The starting design was an antibody Fv set against a phage portal protein from Paenibacillus, with its heavy chain (HC) reaching across a helical face and an adjoining strand, and its light chain (LC) lying over the strands. Nothing was measured at the bench: all structures and effects on binding in this ranked series of variants were computed.

Target, possibly a single domain of the protein: MATTDDGRPKKTATYAEYLVQTALKILNTERFQYVVYDADIGVERSEWANWEDVEIKRDIEEALTAHAEISQAEVLSMERDGQNMYLKIKLTGLAGEAELKEAIEL

Starting design: VH: EVQLVQSGAEVKKPGESLKISCKGSGYEFTPRSIGWVRQMPGKGLEWMGIINPYTGATRYSPSFQGQVTISADKSITTAYLQWSSLKASDTAMYYCARRDQVFHGGFDHWGQGTLVTVSS VL: DIVMTQTPLSSPVTLGQPASISCRSSQSLVDSDGVNDLYWLQQRPGQPPRLLIYEASNRYSGVPDRFSGSGAGTDFTLKISRVEAEDVGVYYCMQNRRMSFTFGGGTKVEIK

In silico complex, binder last:
Amino acid sequence: MATTDDGRPKKTATYAEYLVQTALKILNTERFQYVVYDADIGVERSEWANWEDVEIKRDIEEALTAHAEISQAEVLSMERDGQNMYLKIKLTGLAGEAELKEAIEL
Amino acid sequence: EVQLVQSGAEVKKPGESLKISCKGSGYEFTPRSIGWVRQMPGKGLEWMGIINPYTGATRYSPSFQGQVTISADKSITTAYLQWSSLKASDTAMYYCARRDQVFHGGFDHWGQGTLVTVSS
Amino acid sequence: DIVMTQTPLSSPVTLGQPASISCRSSQSLVDSDGVNDLYWLQQRPGQPPRLLIYEASNRYSGVPDRFSGSGAGTDFTLKISRVEAEDVGVYYCMQNRRMSFTFGGGTKVEIK
Repeated sequence: MATTDDGRPKKTATYAEYLVQTALKILNTERFQYVVYDADIGVERSEWANWEDVEIKRDIEEALTAHAEISQAEVLSMERDGQNMYLKIKLTGLAGEAELKEAIEL
Repeated sequence: EVQLVQSGAEVKKPGESLKISCKGSGYEFTPRSIGWVRQMPGKGLEWMGIINPYTGATRYSPSFQGQVTISADKSITTAYLQWSSLKASDTAMYYCARRDQVFHGGFDHWGQGTLVTVSS
Repeated sequence: DIVMTQTPLSSPVTLGQPASISCRSSQSLVDSDGVNDLYWLQQRPGQPPRLLIYEASNRYSGVPDRFSGSGAGTDFTLKISRVEAEDVGVYYCMQNRRMSFTFGGGTKVEIK
């Protein structure tokens, strides 16, 4: 099996990139607020400024695991600084794992 | 193979504008950020800012906030650094670097550098 | 902003002897899951920087095992167990807390 520059198998690295791209799409999708049955995709990002960290963490983890390919999502780190929130998320998919480190404007 | 290829050296006069480029290839462009680093002649490394090519969101070092503009065009896998009005003190080597936030968060691939010389 | 202080500024080393480079941060580099956001870079003469160590102690792919990183919190060390001619260059520590980046001032390693 070919390896990436960090010593990981290349097939696994490609899968990790897919997981991260999928997570980014979900985290940048505002959940439809009026039709809950059809609005399982995305997060309630417009509400996060009014929520406690644990509520934001749950929104993120639930939105990510709603996708069939993501079996587990864990917010490992959530830090606020002004209007920015800095996230580290472990993504566990059907064929591998990845981490996502990202800054989100609130 | 991962590559970051920067645009060629520039010789400019104070007050001129400039936009330099960094084209990424050999990897998925959007899951990874591109940072810009200045190295003045004989000096150390200075982080200027970073861009998330998926969202277009930028963060700047306080020293460079308002001094430069960082942008990206994900359709051609290219990041840009630009000045509206160059100063002689902008003479330096400029590097782009890929941040691999998929795995370790480090700047693991660097462009070859673009030398910018600003003189009257 | 987090200030990164490297010592020494210059480290002339006899070929085959060890080198040790220190990096101190003005604030803890540990994030909320216990990982140190500290990186070591090498810049050989005339070349761009390259990543050596990520997250304080992990060697990047292709980095020889004579390079090792250690430390936590605010105090970090890069060691070269036996310096080779190809190790000449400037070494930088870098922090990456909250998507903000600060480099140390650099340590020049040279053969003498």

Numbering is sequential along each chain, and residues without an HC or LC label belong to the target. On the helical face, HC R32 formed a salt bridge with E17, HC Y54 lay against L24, K25 and N28, and HC V102 and HC F103 covered A16. Over the strands, charge pairs dominated: LC D31 and LC D33 with K88, LC D37 and LC E55 with K101, and LC R97 and LC R98 with E79. Each design was made from the parent sequence, the best one up to that point.

## Design 1

With LC D31N, predicted affinity decreased. The aspartate in CDR-L1 had paired with K88, and the variant could not be placed reliably on the target. Asparagine keeps the size but drops the charge, which suggests that the charge mattered.

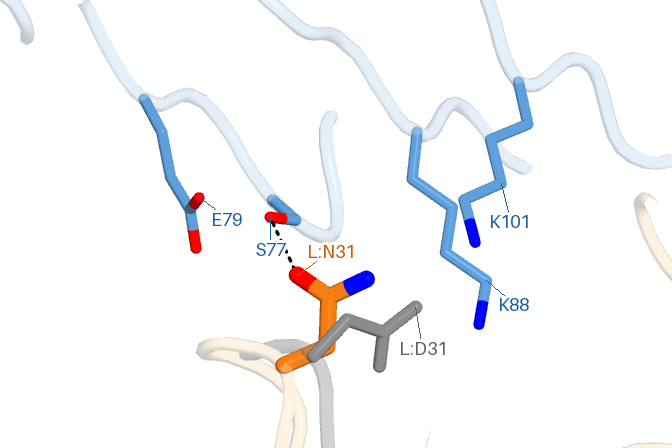
LC D31N near S77, E79, K88 and K101, with the old side chain gray, the new one orange and target residues blue. Only one of the repeated predictions is pictured each time, with dashes for its possible hydrogen bonds; the text follows the consensus of the predictions, so the two can differ.

## Design 2

HC P31N + LC M99F was computed to be unfavorable. The CDR-H1 proline had rested on Q21, and the CDR-L3 methionine on Y86 and A103. The new contacts were uncertain, but losing proline may have loosened its loop, or a rigid ring may have fitted less well than flexible methionine.

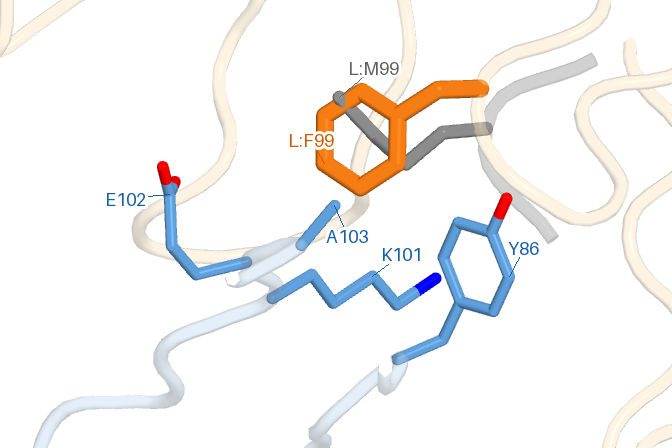
LC M99F beside Y86, K101, E102 and A103.

## Design 3

After HC Y54R + HC F103L, the modelled interface deteriorated. Both edits removed aromatic rings from the helical face, the tyrosine over L24, K25 and N28 and the phenylalanine over A16. Poorer packing is plausible, although no dependable structure emerged to show it.

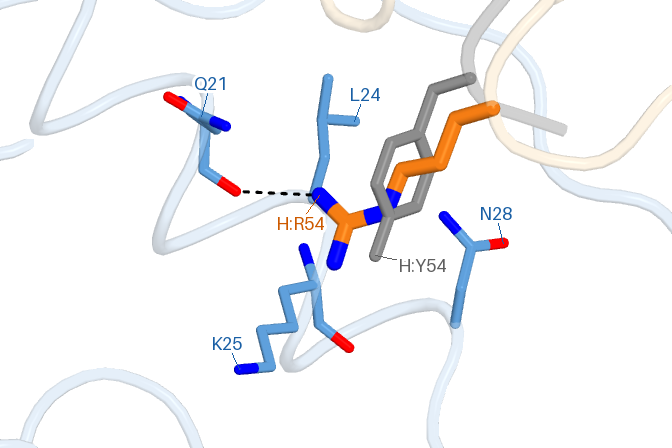
HC Y54R with Q21, L24, K25 and N28.

## Design 4

HC V102S + HC F103G decreased predicted affinity. Both CDR-H3 residues had touched A16, and the valine also met V20 and hydrogen-bonded to E99, backbone to backbone. The variant's placement was unresolved, but serine and glycine would offer this patch little nonpolar surface.

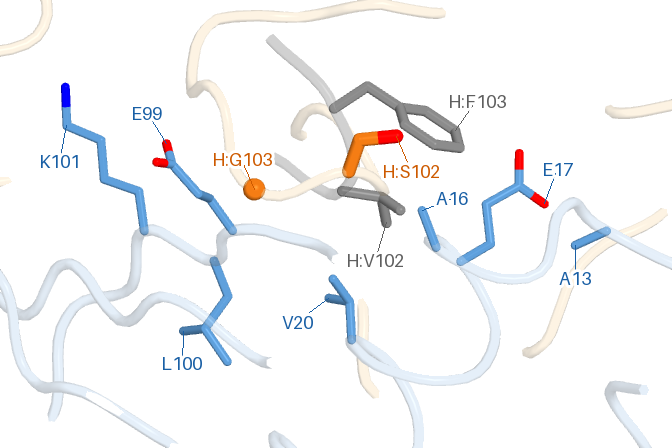
HC V102S + HC F103G among A13, A16, V20, E99 and neighboring target residues.

## Design 5

The pair HC Y54L + LC D31S was computed to be unfavorable. It removed both the ring beside L24 and a charge facing K88. Either loss could have been responsible, and the replacements could not be located with confidence.

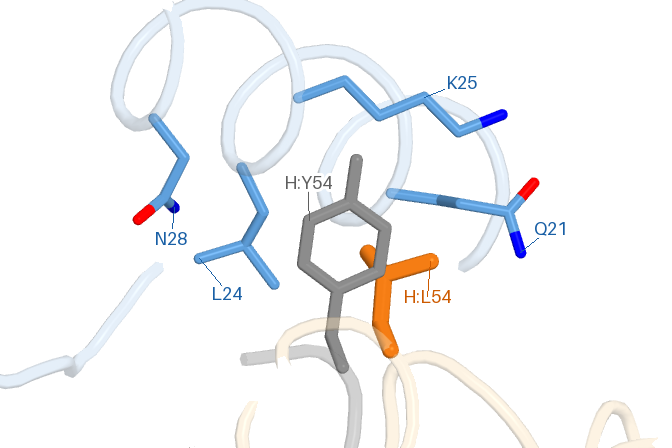
HC Y54L facing Q21, L24, K25 and N28.

## Design 6

With HC E28T + LC R98G, the modelled interface deteriorated. The glutamate had lain against E17, while the arginine had paired with E79 and leaned on Y86. Glycine could fill neither of the arginine's roles, but the complex was uncertain and the effects of the two edits could not be separated.

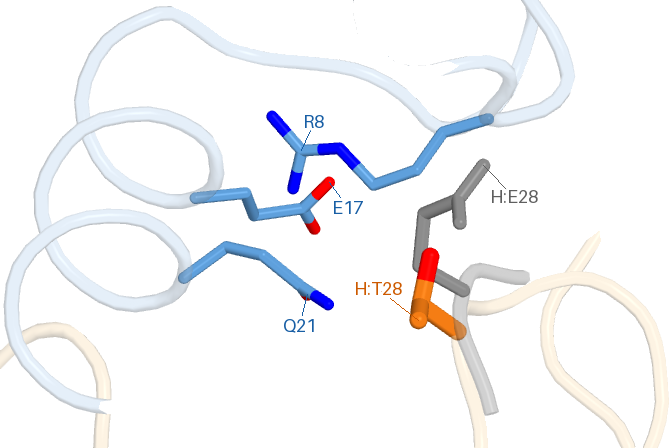
HC E28T near R8, E17 and Q21.

## Design 7

For LC D31S + LC R97F, predicted affinity decreased, leaving the starting design as the parent sequence. The original residues had formed salt bridges with K88 and E79, respectively. No clear binding arrangement emerged, possibly because neutral side chains could not complement those charges.

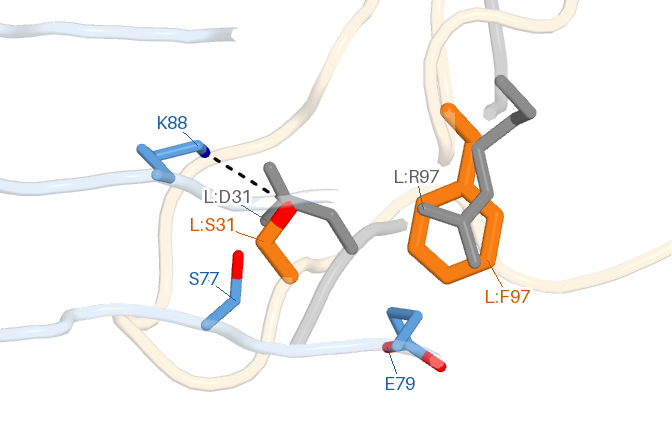
LC D31S + LC R97F with S77, E79 and K88.

## Design 8

With HC A57F + LC V35R, the modelled interface improved greatly, and both edits entered the parent sequence. In CDR-H2, alanine had made no lasting contact, whereas phenylalanine reached A103. In CDR-L1, valine had only grazed K88, whereas arginine formed a salt bridge with E99, despite lying near the positive K88 and K101.

Hydrogen bonds also appeared from HC Q101 to E102, from the HC F103 backbone to K101 and from LC D31 to S77. The longer side chains may have seated the Fv more firmly on the strands, though neither was tested alone.

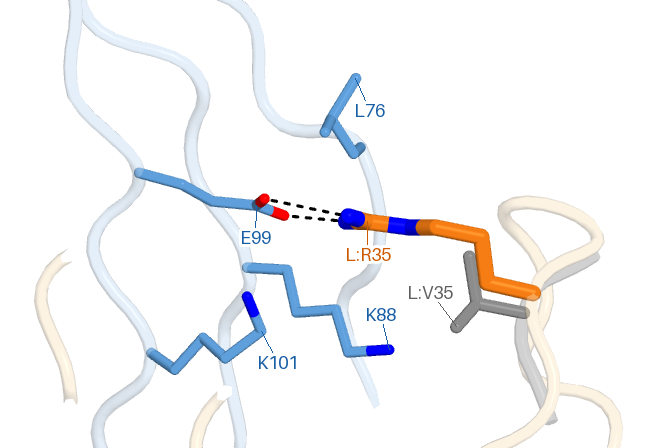
LC V35R among L76, K88, E99 and K101.

## Design 9

HC E28T + HC R32Y increased predicted affinity and was carried forward. Threonine kept the contact with E17, added a hydrogen bond to it and touched Q21. Tyrosine replaced the arginine's salt bridge to E17 with a hydrogen bond while still lying against it. Elsewhere, HC R59 gained a salt bridge with D81.

Neutral hydroxyls may have suited E17 better than a pair that included another acid. HC E28T had also been part of design 6, so its presence alone did not decide the outcome.

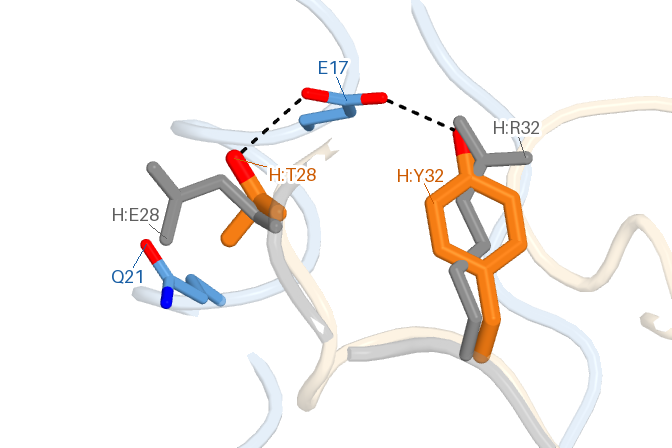
HC E28T + HC R32Y beside E17 and Q21.

## Design 10

HC N52H + LC D33Q was computed to be strongly unfavorable. The asparagine had hydrogen-bonded to E102, and the aspartate had paired with K88 while touching L76 and S77. The new geometry was unreliable, but added bulk or lost charge could have disturbed these close polar contacts.

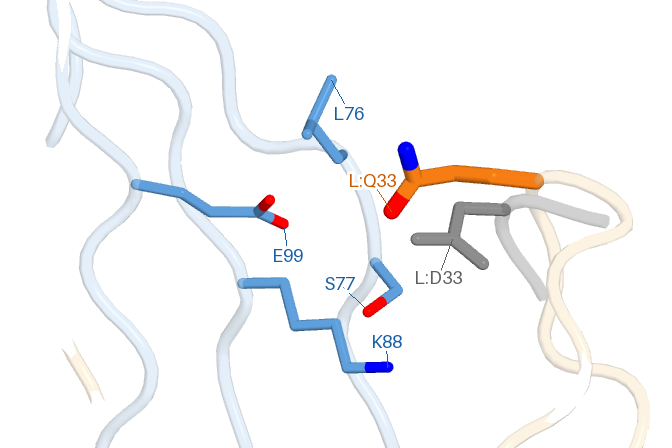
LC D33Q with L76, S77, K88 and E99.

## Design 11

With HC Q101G + LC D31L, predicted affinity decreased sharply. Glycine kept the backbone hydrogen bond to K101 but lost the glutamine side chain's packing there and its bonds to E102 and the K101 backbone. Leucine merely brushed K88, giving up the aspartate's salt bridge and its bond to S77. LC D37 also parted from K88, and contacts gained nearby apparently did not compensate.

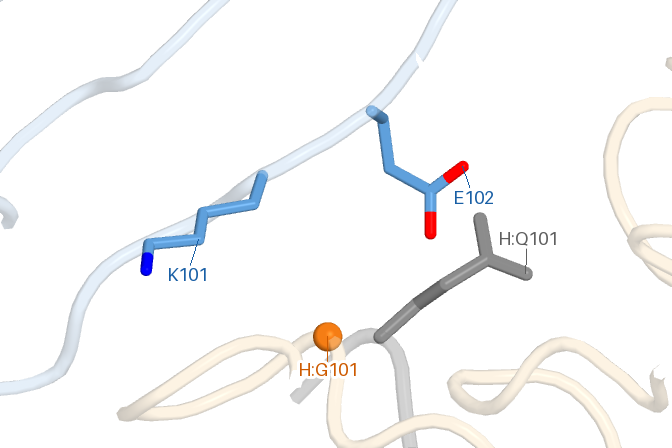
HC Q101G next to K101 and E102.

## Design 12

After LC D31Y + LC S61N, the modelled interface deteriorated markedly. Tyrosine lay against K88 without the aspartate's salt bridge or bond to S77, and neighboring LC S32 lost hydrogen bonds to S77 and E79. LC position 61 had no consistent target contact before or after, so disruption of CDR-L1 is a plausible cause, though it was not isolated.

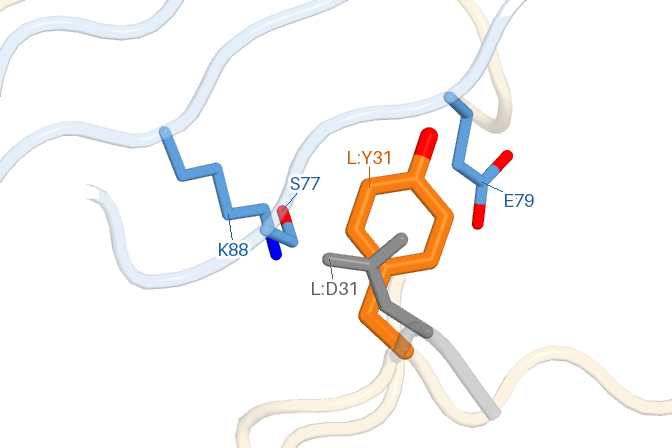
LC D31Y near S77, E79 and K88.

## Design 13

HC T30A + LC S61F was computed to be unfavorable. Lacking a hydroxyl, alanine lost the threonine's hydrogen bond to Q21, while LC position 61 again formed no stable contact. The missing bond may have contributed, but an indirect effect of the phenylalanine could not be excluded.

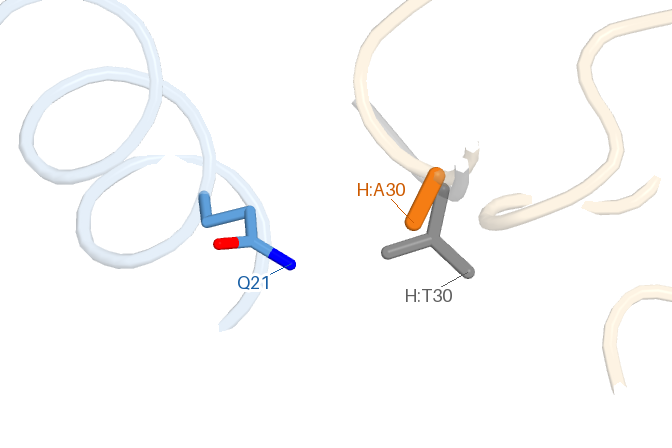
HC T30A beside Q21.

## Design 14

HC Q101Y + HC H104N greatly decreased predicted affinity. Tyrosine reached V20 and L24 and kept the backbone pairing with K101, but lost the glutamine's side-chain hydrogen bonds. Histidine and asparagine alike hardly met K101. Elsewhere, LC E55 gained a salt bridge with K101 and HC T28 lost packing against E17. Together with design 11, this suggests that glutamine's polar contacts mattered more than bulk.

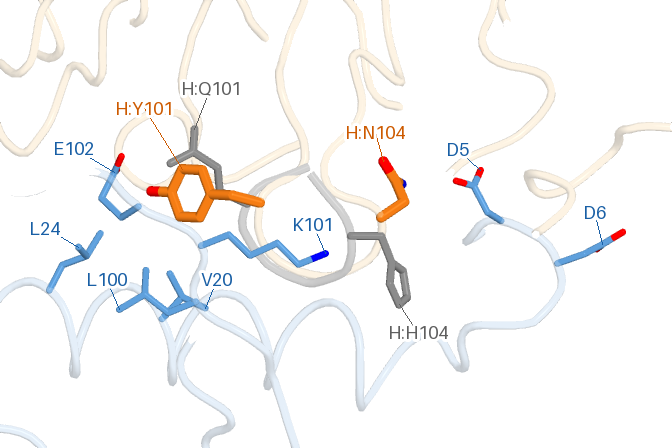
HC Q101Y + HC H104N with target residues including V20, L24, K101 and E102.

## Design 15

With HC R99Y, the modelled interface improved, and the edit was kept. Both side chains at this CDR-H3 position made only glancing contact with K101. HC F103 gained packing against A13, while LC D33 lost its salt bridge with K88. Removing a positive charge near a lysine may have helped, but the contacts do not clearly explain the gain.

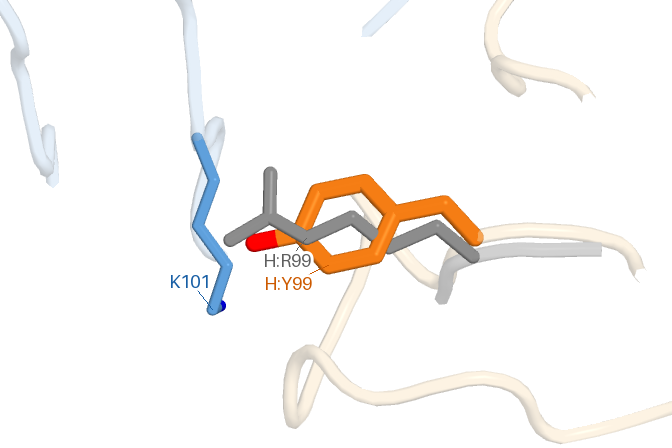
HC R99Y near K101.

## What the target favors

Design 15 was the best overall, with a confidently modelled interface and predicted affinity far above that of the start. It carried HC E28T + HC R32Y + HC A57F + HC R99Y + LC V35R.

Final design: VH: EVQLVQSGAEVKKPGESLKISCKGSGYTFTPYSIGWVRQMPGKGLEWMGIINPYTGFTRYSPSFQGQVTISADKSITTAYLQWSSLKASDTAMYYCARYDQVFHGGFDHWGQGTLVTVSS VL: DIVMTQTPLSSPVTLGQPASISCRSSQSLVDSDGRNDLYWLQQRPGQPPRLLIYEASNRYSGVPDRFSGSGAGTDFTLKISRVEAEDVGVYYCMQNRRMSFTFGGGTKVEIK

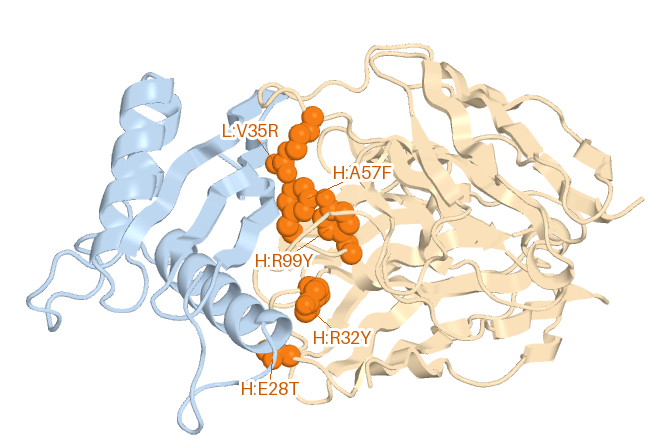
The final complex, with the target pale blue, the binder pale orange and side chains that differ from the start as orange spheres.

On the helical face, the predictions favor hydroxyl groups at HC T28, HC T30 and HC Y32 to meet E17 and Q21, and nonpolar or aromatic surface at HC P31, HC Y54, HC V102 and HC F103 to cover A13, A16, V20 and L24. Along the adjoining strand, they favor backbone pairing by CDR-H3, amides at HC N52 and HC Q101 for E102, and a ring at HC F57 over A103. Tyrosine is preferred to arginine at HC position 99.

From the light chain, they favor complementary charges: LC D31 and LC D37 toward K88, LC R35 toward E99, and LC R97 and LC R98 toward E79. They argue against replacing LC D31, since every design that did so fared worse, and against shrinking the nonpolar CDR-H3 residues or trading the hydrogen bonds of HC Q101 for bulk. Only LC D31N and HC R99Y were examined alone, so the other preferences rest on paired edits and modelled contacts.